The target is a YCII-related domain-containing protein from Pseudomonadota, and the sequence used here may represent just one domain of it. The site pairs a helical surface with neighbouring β-strands, offering a mixture of nonpolar and acidic side chains. The binder is a 125-residue nanobody (VHH), numbered sequentially along its chain rather than by an antibody scheme.

Target sequence: MKYLILIYGAESDWADLSPERAAEIMGAYGAYTEKLQAAGVFVAGDELDAVATAKSVRGVGGTQVVDGPFVDTKESLGGYYLIECATEAEALNWAKQAPTMLHGGGVELRPVMVR

Starting nanobody: QVQLVETGGGLVQAGGSLRLSCAASGRTSRPKVMAWFRQAPGTEREFVALIYDFGKGEYADSVKGRFVISRDNDKNMAYLQMNSLKSEDTAIYYCGAQRSFMGGLPGSPGGVDYWGQGTQVTVSS

Computed backbone of the complex, before any changes:
């Protein structure tokens, strides 16, 4: 079964980080990615660009284009992983290991519809 | 795809200096990490130096104090200033780029998404 791990955080929290702390967080995400790969559960993952680059398309036929994220919140979507696990309990255990505690925010675990 | 092209390699006397350049093209966003690795014949590719897009450099112990890495984020360029060169520094030097914080450990070859073709540095004694 496939699951999305959606990484959320406040971009302002990143702006206050020292270079040493930023490097520590990057290392933690690198190590997490390598663990997912070594366990054979990694399908895809990437960092999104700044929330200011988002565009939202609304209306029938996509006639309204608005700058910014679809939901304007303090914590915005910053990245994602797509993983494949046997059970939701396994997927949740992986989500708990995401290094969001180093920078605040959190993750959302979302199952992908099975067809 | 990102293309990486190294320049600045060559033959230099021990104690001399060289400056390597790495140009990254074809990307819409700048790499989170740009790095230099080197490989001498019969050895594994080894880490030399890296620099984050926020400007922090990190170095292998063997080059610390002698090499200085820098980057120009607007041009997607990385530079390696190599001073006080030794015969042990003779190798092919490769530029690597890591796109995001989710690509693997910085400074690990496994974290590199794109490699250059390398430039030869030869230090004569």
């Amino acid at each position: 079964m496939k699951y999305l791990i959606l990484i959320y955080g406040a971009e302002s929290d990143w702006a206050d980080l020292s270079p040493e702390r930023a490097a520590e967080i990057m290392g933690a995400y690198g190590a997490y990615t390598e663990k997912l790969q070594a366990a054979g559960v990694f399908v895809a993952g990437d960092e999104l660009d700044a929330v200011a680059t988002a565009k939202s398309v609304r209306g029938v036929g996509g006639t309204q284009v608005v700058d910014g994220p679809f939901v304007d919140t303090k914590e915005s979507l910053g990245g994602y992983y797509l993983i494949e696990c046997a059970t939701e309990a396994e997927a949740l255990n992986w989500a708990k290991q995401a290094p969001t505690m180093l920078h605040g925010g959190g993750v959302e675990l979302r199952p992908v519809m099975v067809r | 795809q990102v293309q990486l092209v190294e320049t600045g390699g060559g033959l230099v006397q021990a104690g001399g200096s060289l400056r390597l350049s790495c140009a990254a093209s074809g990307r819409t966003s700048r790499p989170k990490v740009m790095a230099w690795f080197r490989q001498a014949p019969g050895t594994e590719r080894e880490f030399v130096a890296l620099i984050y897009d926020f400007g922090k450099g990190e170095y292998a112990d063997s080059v610390k104090g002698r090499f200085v890495i820098s980057r120009d984020n607007d041009k997607n360029m990385a530079y390696l200033q190599m001073n006080s060169l030794k015969s042990e520094d003779t190798a092919i030097y490769y530029c690597g780029a890591q796109r995001s914080f989710m690509g693997g450990l910085p400074g690990s070859p496994g974290g590199v998404d794109y490699w250059g073709q390398g430039t030869q540095v030869t230090v004569s004694s």

All structures and binding effects described here are computed predictions, not experimental measurements. In the starting model, the binder's K32 and V33 in CDR1 lie against target M26, while CDR2 covers the helix around target P19 and A23. CDR3 spans the helical surface and the strand residues D46 and E47 of the target. Each step mutates the baseline, meaning the best design so far, and is compared with it.

## Step 1: F54L, K56F, G104F and L105M

Combining F54L and K56F in CDR2 with G104F and L105M in CDR3 is predicted to be strongly deleterious. In the baseline, F54 and K56 flank target P19, G104 grazes the helix, and L105 lies along it with a backbone hydrogen bond to target E34. The variant cannot be placed reliably on the target, and no single mutation can be blamed. The starting design remains the baseline.

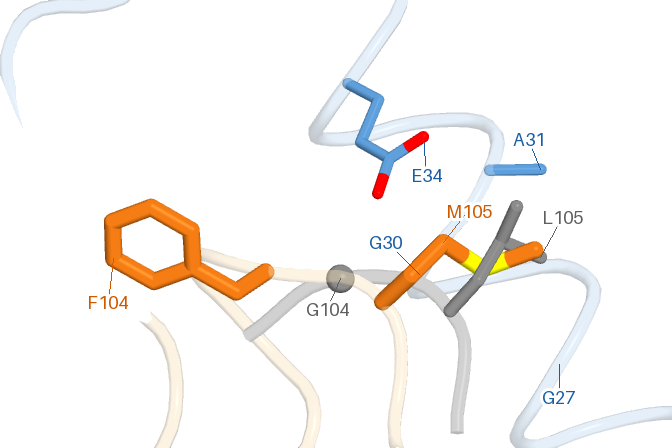
L105M and G104F near target G27, G30, A31 and E34, with old side chains in gray, new ones in orange and target residues in blue. Throughout, dashed lines are the polar contacts of just the one model drawn; the text goes by what most predictions agree on, which may be fewer bonds.

## Step 2: R27N, D53S, F101I and L105P

Together, R27N in CDR1, D53S in CDR2, and F101I and L105P in CDR3 are predicted to be beneficial. Positions 27 and 53 make no consistent contact before or after. I101 keeps the phenylalanine's partners, target M26, Y29 and E47, without its backbone hydrogen bond to E47. P105 covers target G30 and E34, a smaller patch than leucine did, and also loses a backbone hydrogen bond.

These contacts do not explain the gain. Proline may stiffen the loop usefully, but its contribution is not isolated. All four mutations enter the baseline.

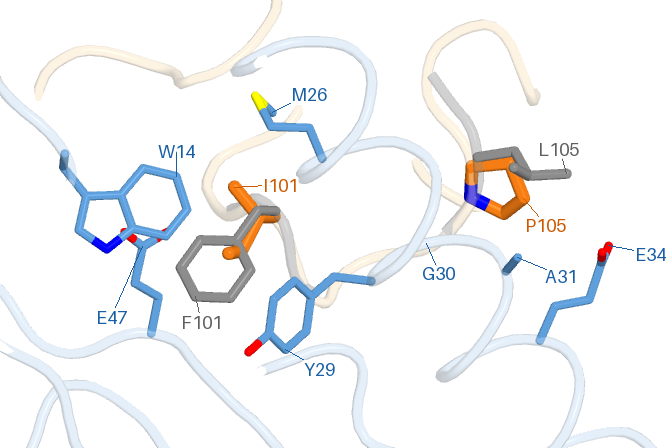
F101I and L105P with target M26, Y29, G30, E34 and E47.

## Step 3: G104L

G104L, in CDR3, is predicted to be deleterious. Where glycine only brushes target G30 and T33, leucine rests against T33, E34 and Q37. Elsewhere, however, binder K56 leaves target P19 and E20, and binder R99 loses its salt bridge to target D46. Accommodating the side chain may cost more than it returns in this setting, and glycine stays.

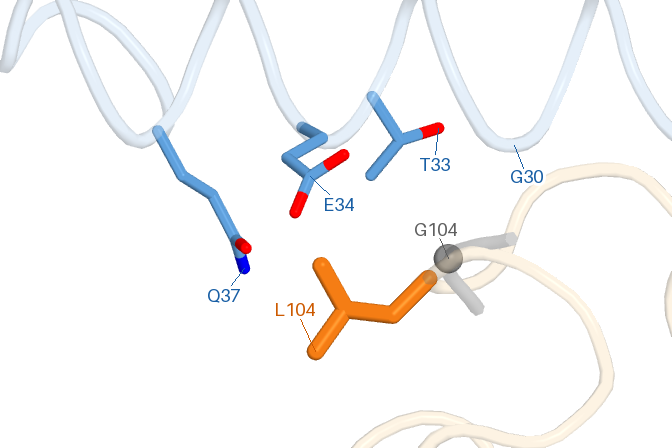
G104L beside target G30, T33, E34 and Q37.

## Step 4: S100A

The CDR3 mutation S100A is predicted to be deleterious. The baseline serine hydrogen-bonds to target D46, whereas alanine only skims D46 and E47. A hydroxyl is a good partner for a carboxylate, so its removal plausibly accounts for the loss. Serine is retained.

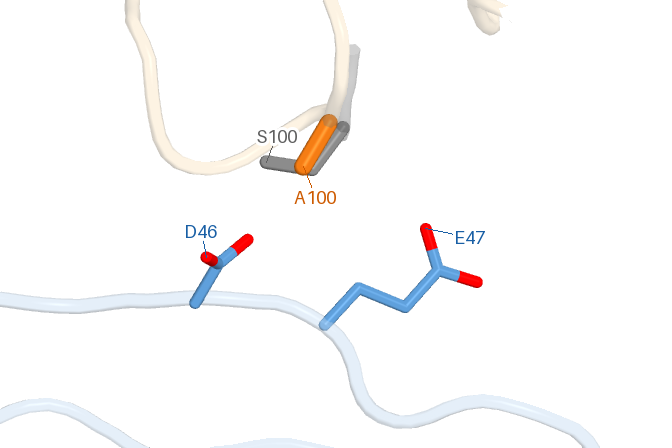
S100A next to target D46 and E47.

## Step 5: F54A

Shortening the CDR2 phenylalanine through F54A is predicted to be strongly deleterious. Its ring covers target P19, A22, A23 and M26, and without it the model finds no dependable binding mode. The small alanine side chains of this helix probably leave a shallow nonpolar surface that suits a broad ring. The baseline keeps F54.

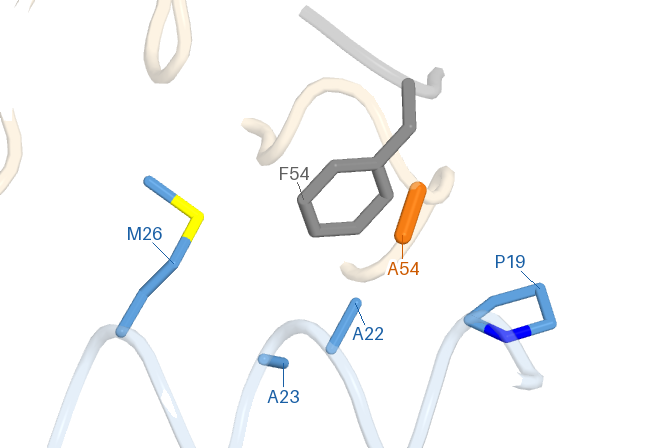
F54A opposite target P19, A22, A23 and M26.

## Step 6: I101L

I101L exchanges one CDR3 side chain for its isomer and is predicted to be deleterious. Leucine meets the same target residues, M26, Y29 and E47, and even adds a backbone hydrogen bond to E47. The contacts therefore do not account for the result, although isoleucine's β-branched shape may fit better. I101 remains.

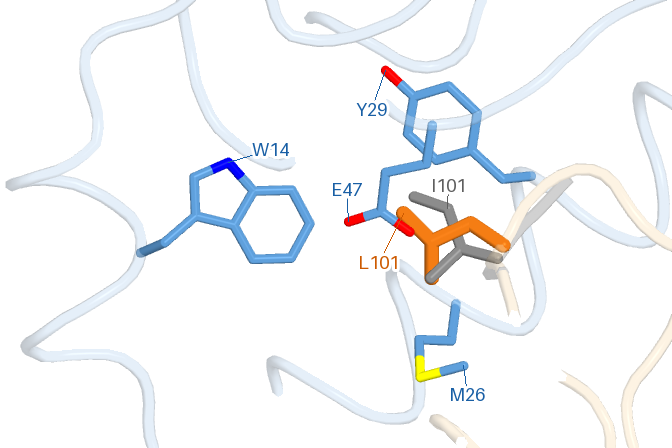
I101L among target W14, M26, Y29 and E47.

## Step 7: Y52R, S100T, G104F and P106S

A variant carrying Y52R in CDR2 and S100T, G104F and P106S in CDR3 is predicted to be strongly deleterious. Baseline Y52 and P106 both touch target M26, S100 bonds to target D46, and G104 sits close to the helix. No credible complex is obtained. More polar neighbours may suit the methionine poorly, but the effects cannot be separated, and the set is discarded.

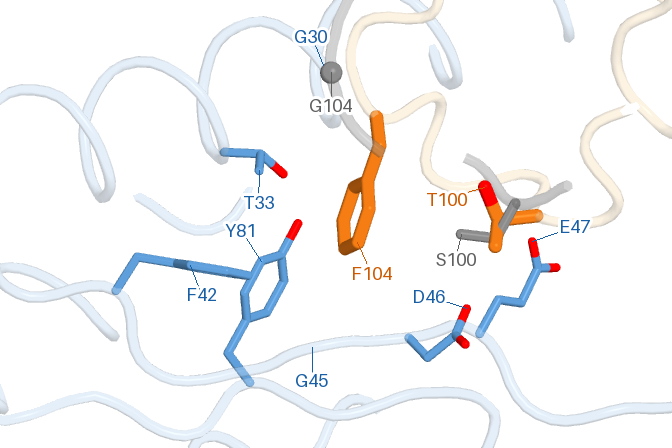
G104F and S100T with target G30, T33, F42, D46 and E47.

## Step 8: Q98R

Q98R, near the start of CDR3, is predicted to be beneficial. Glutamine has no lasting contact, while arginine reaches target M26, perhaps using its long aliphatic stem against the methionine.

The surrounding interface also adjusts. Binder V33 gains contact with target M26, F54 trades target A22 for E20, and S100 now lies against target E47. Binder Y52 withdraws from M26, and K32 loses its salt bridge to E47. The benefit may reflect this resettling as much as the new contact. R98 joins the baseline.

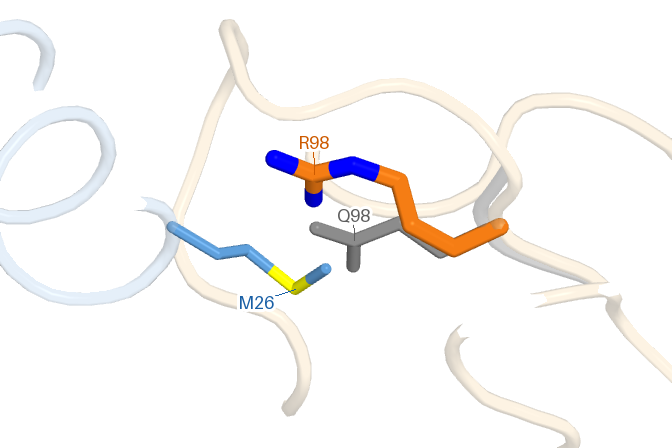
Q98R beside target M26, with the old binder laid onto the new pose.

## Step 9: Y52A, S53I, R98F and S100N

Introducing Y52A and S53I in CDR2 alongside R98F and S100N in CDR3 is predicted to be strongly deleterious. The original residues meet target A23, P19 (only lightly), M26 and E47, respectively. The variant's placement is too uncertain to describe new contacts or assign a cause, and the baseline is unchanged.

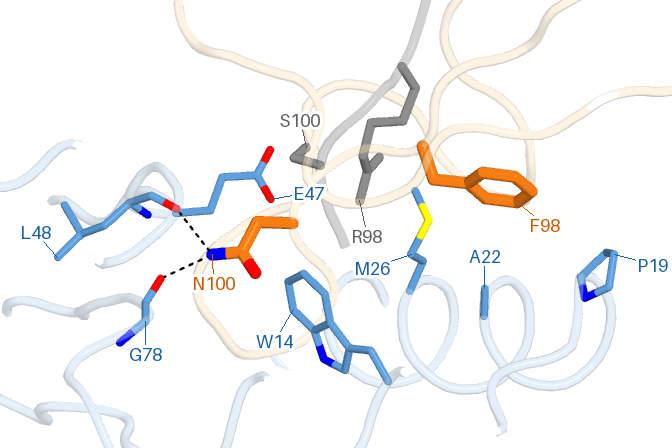
S100N and R98F with target W14, P19, A22, M26 and E47.

## Step 10: S100A with R98 present

On this baseline, S100A is predicted to be neutral. Serine and alanine both rest against target E47. The hydrogen bond to target D46 seen in step 4 is already absent, which probably leaves little to lose by removing the hydroxyl. With no advantage to alanine, serine stays.

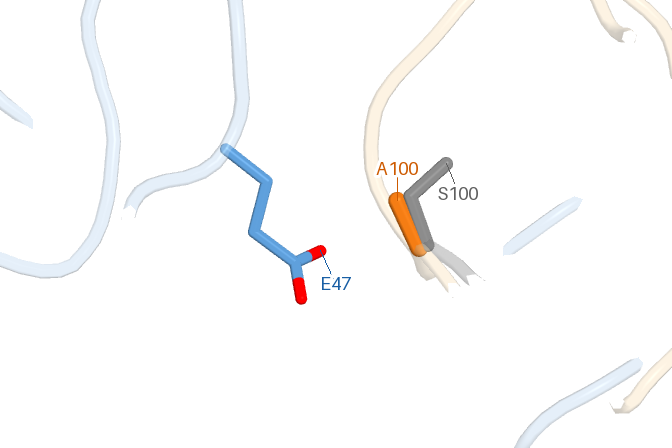
S100A against target E47.

## Step 11: K32G

In CDR1, K32G is predicted to be strongly deleterious. Lysine lies against target M26, and the glycine variant has no well-defined position on the target. Since the salt bridge to target E47 has already gone, the likelier causes are lost nonpolar contact from the lysine stem or a more flexible loop. K32 is kept.

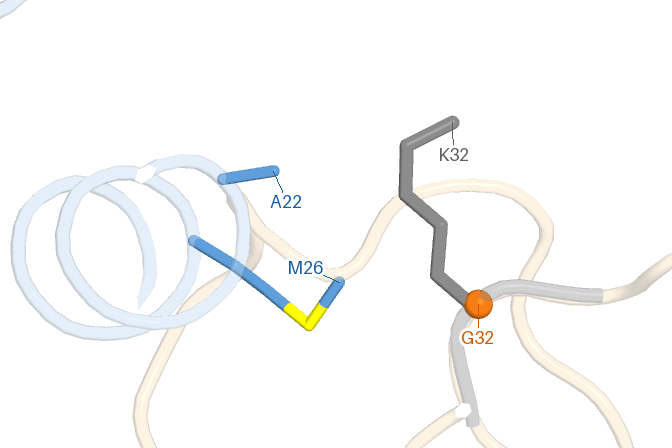
K32G near target A22 and M26, with the variant laid onto the earlier design's pose.

## Step 12: G104L with R98 present

G104L is now predicted to be beneficial. Leucine turns glycine's glancing approach to the helix into contact with target T33 and Q37, and binder I101 gains contact with target M26. The losses seen in step 3 are not repeated. Because the two backgrounds differ only by Q98R, that mutation appears to set up an arrangement in which leucine fits. L104 is carried forward.

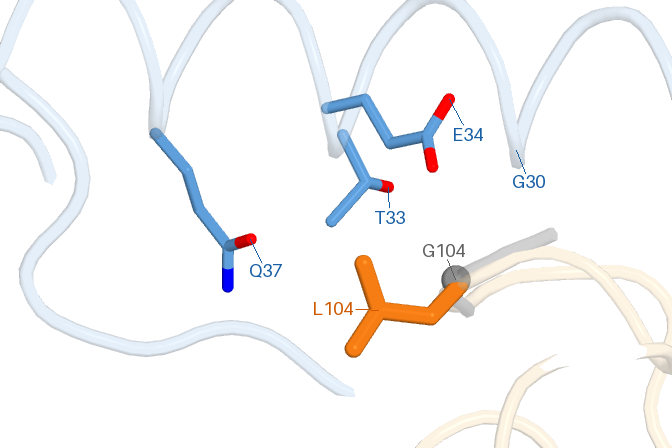
G104L alongside target G30, T33, E34 and Q37.

## Step 13: V33T, Y52A, S100N and P106S

The combination of V33T, Y52A, S100N and P106S, spread across all three CDRs, is predicted to be strongly deleterious. Binder V33 and P106 border target M26, Y52 meets target A23, and S100 meets target E47. No trustworthy pose emerges. Placing hydroxyls around the methionine while removing an aromatic ring may erode the nonpolar interface, though the individual effects are unresolved. None is adopted.

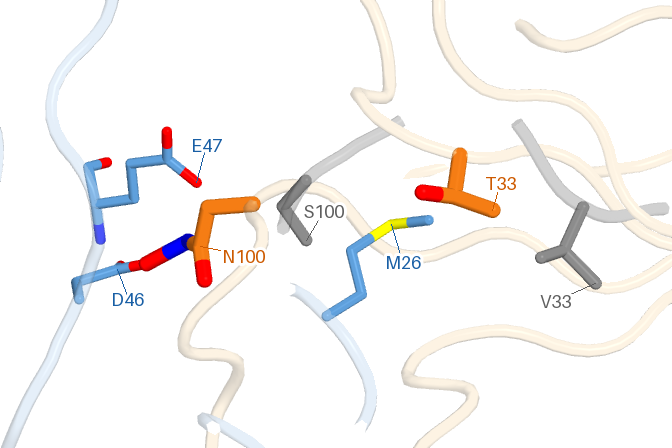
S100N and V33T with target M26, D46 and E47.

## Step 14: Y52N

On its own, Y52N in CDR2 is predicted to be strongly deleterious. Tyrosine touches target A23, whereas the shorter, polar asparagine holds no stable contact. Binder F54 loses A23 as well, suggesting that Y52 helps position the neighbouring ring. This agrees with the outcomes of the earlier combinations that replaced Y52, and tyrosine is retained.

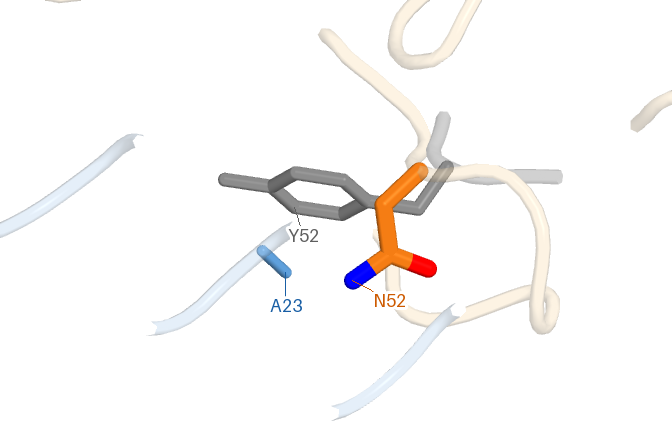
Y52N opposite target A23.

## Step 15: L104Y

Enlarging the CDR3 leucine with L104Y is predicted to be deleterious. Tyrosine keeps target T33 but exchanges Q37 for F42. Meanwhile, binder M102 gains target W14 and loses D46 and Y81. The bulkier ring seems to shift the loop, loosening the methionine's seat on the strands. Leucine remains in the baseline.

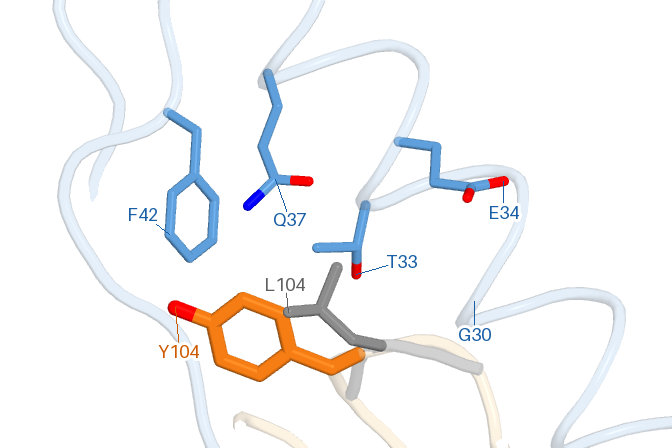
L104Y with target G30, T33, E34, Q37 and F42.

## Step 16: S100A with R98 and L104 present

S100A is again predicted to be neutral. Either residue contacts target E47, so a small side chain appears sufficient in this arrangement, with or without a hydroxyl. The baseline retains serine.

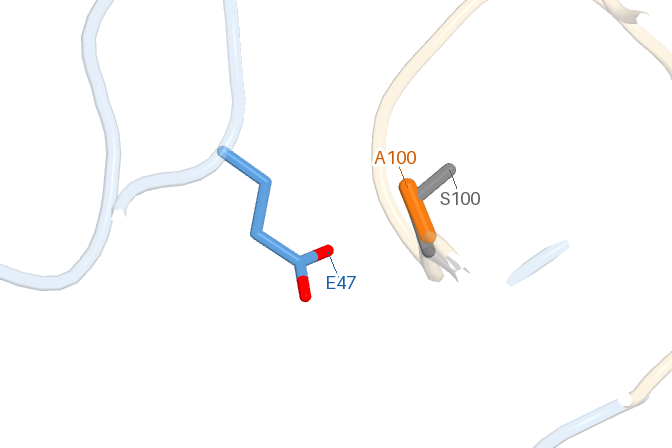
S100A adjacent to target E47.

## What the predictions favor

The best design is the baseline from step 12, carrying R27N, D53S, Q98R, F101I, G104L and L105P. It is predicted to be a large improvement on the starting nanobody, and its interface is modelled with confidence.

Final nanobody: QVQLVETGGGLVQAGGSLRLSCAASGNTSRPKVMAWFRQAPGTEREFVALIYSFGKGEYADSVKGRFVISRDNDKNMAYLQMNSLKSEDTAIYYCGARRSIMGLPPGSPGGVDYWGQGTQVTVSS

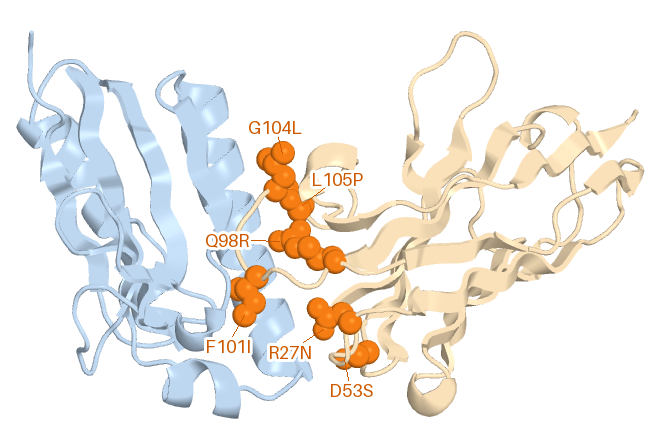
The final complex, with the target in pale blue, the binder in pale orange and side chains that differ from the start as orange spheres.

The predictions favor surrounding target M26 with nonpolar surface, supplied by binder V33, I101 and P106 and probably the stems of K32 and R98. In CDR2, they favor aromatic rings at 52 and 54 over the target's P19 to A23 patch. Isoleucine is preferred to leucine at 101, where it also reaches target W14, I25 and Y29. Binder M102, never mutated here, contacts target I7, D46, E47, G79 and Y81 on the strands, and the backbones of both I101 and M102 hydrogen-bond to E47.

Along the helix, binder G103 forms a backbone hydrogen bond with target G30, and P105 covers G30 and E34. Position 104 favors leucine against target T33 and Q37, but only once R98 is present, and in that setting position 100 accepts serine or alanine. The changes to avoid are stripping the side chain from K32, replacing the CDR2 aromatics with small residues, enlarging L104 to tyrosine, and removing the S100 hydroxyl while it is bonded to target D46.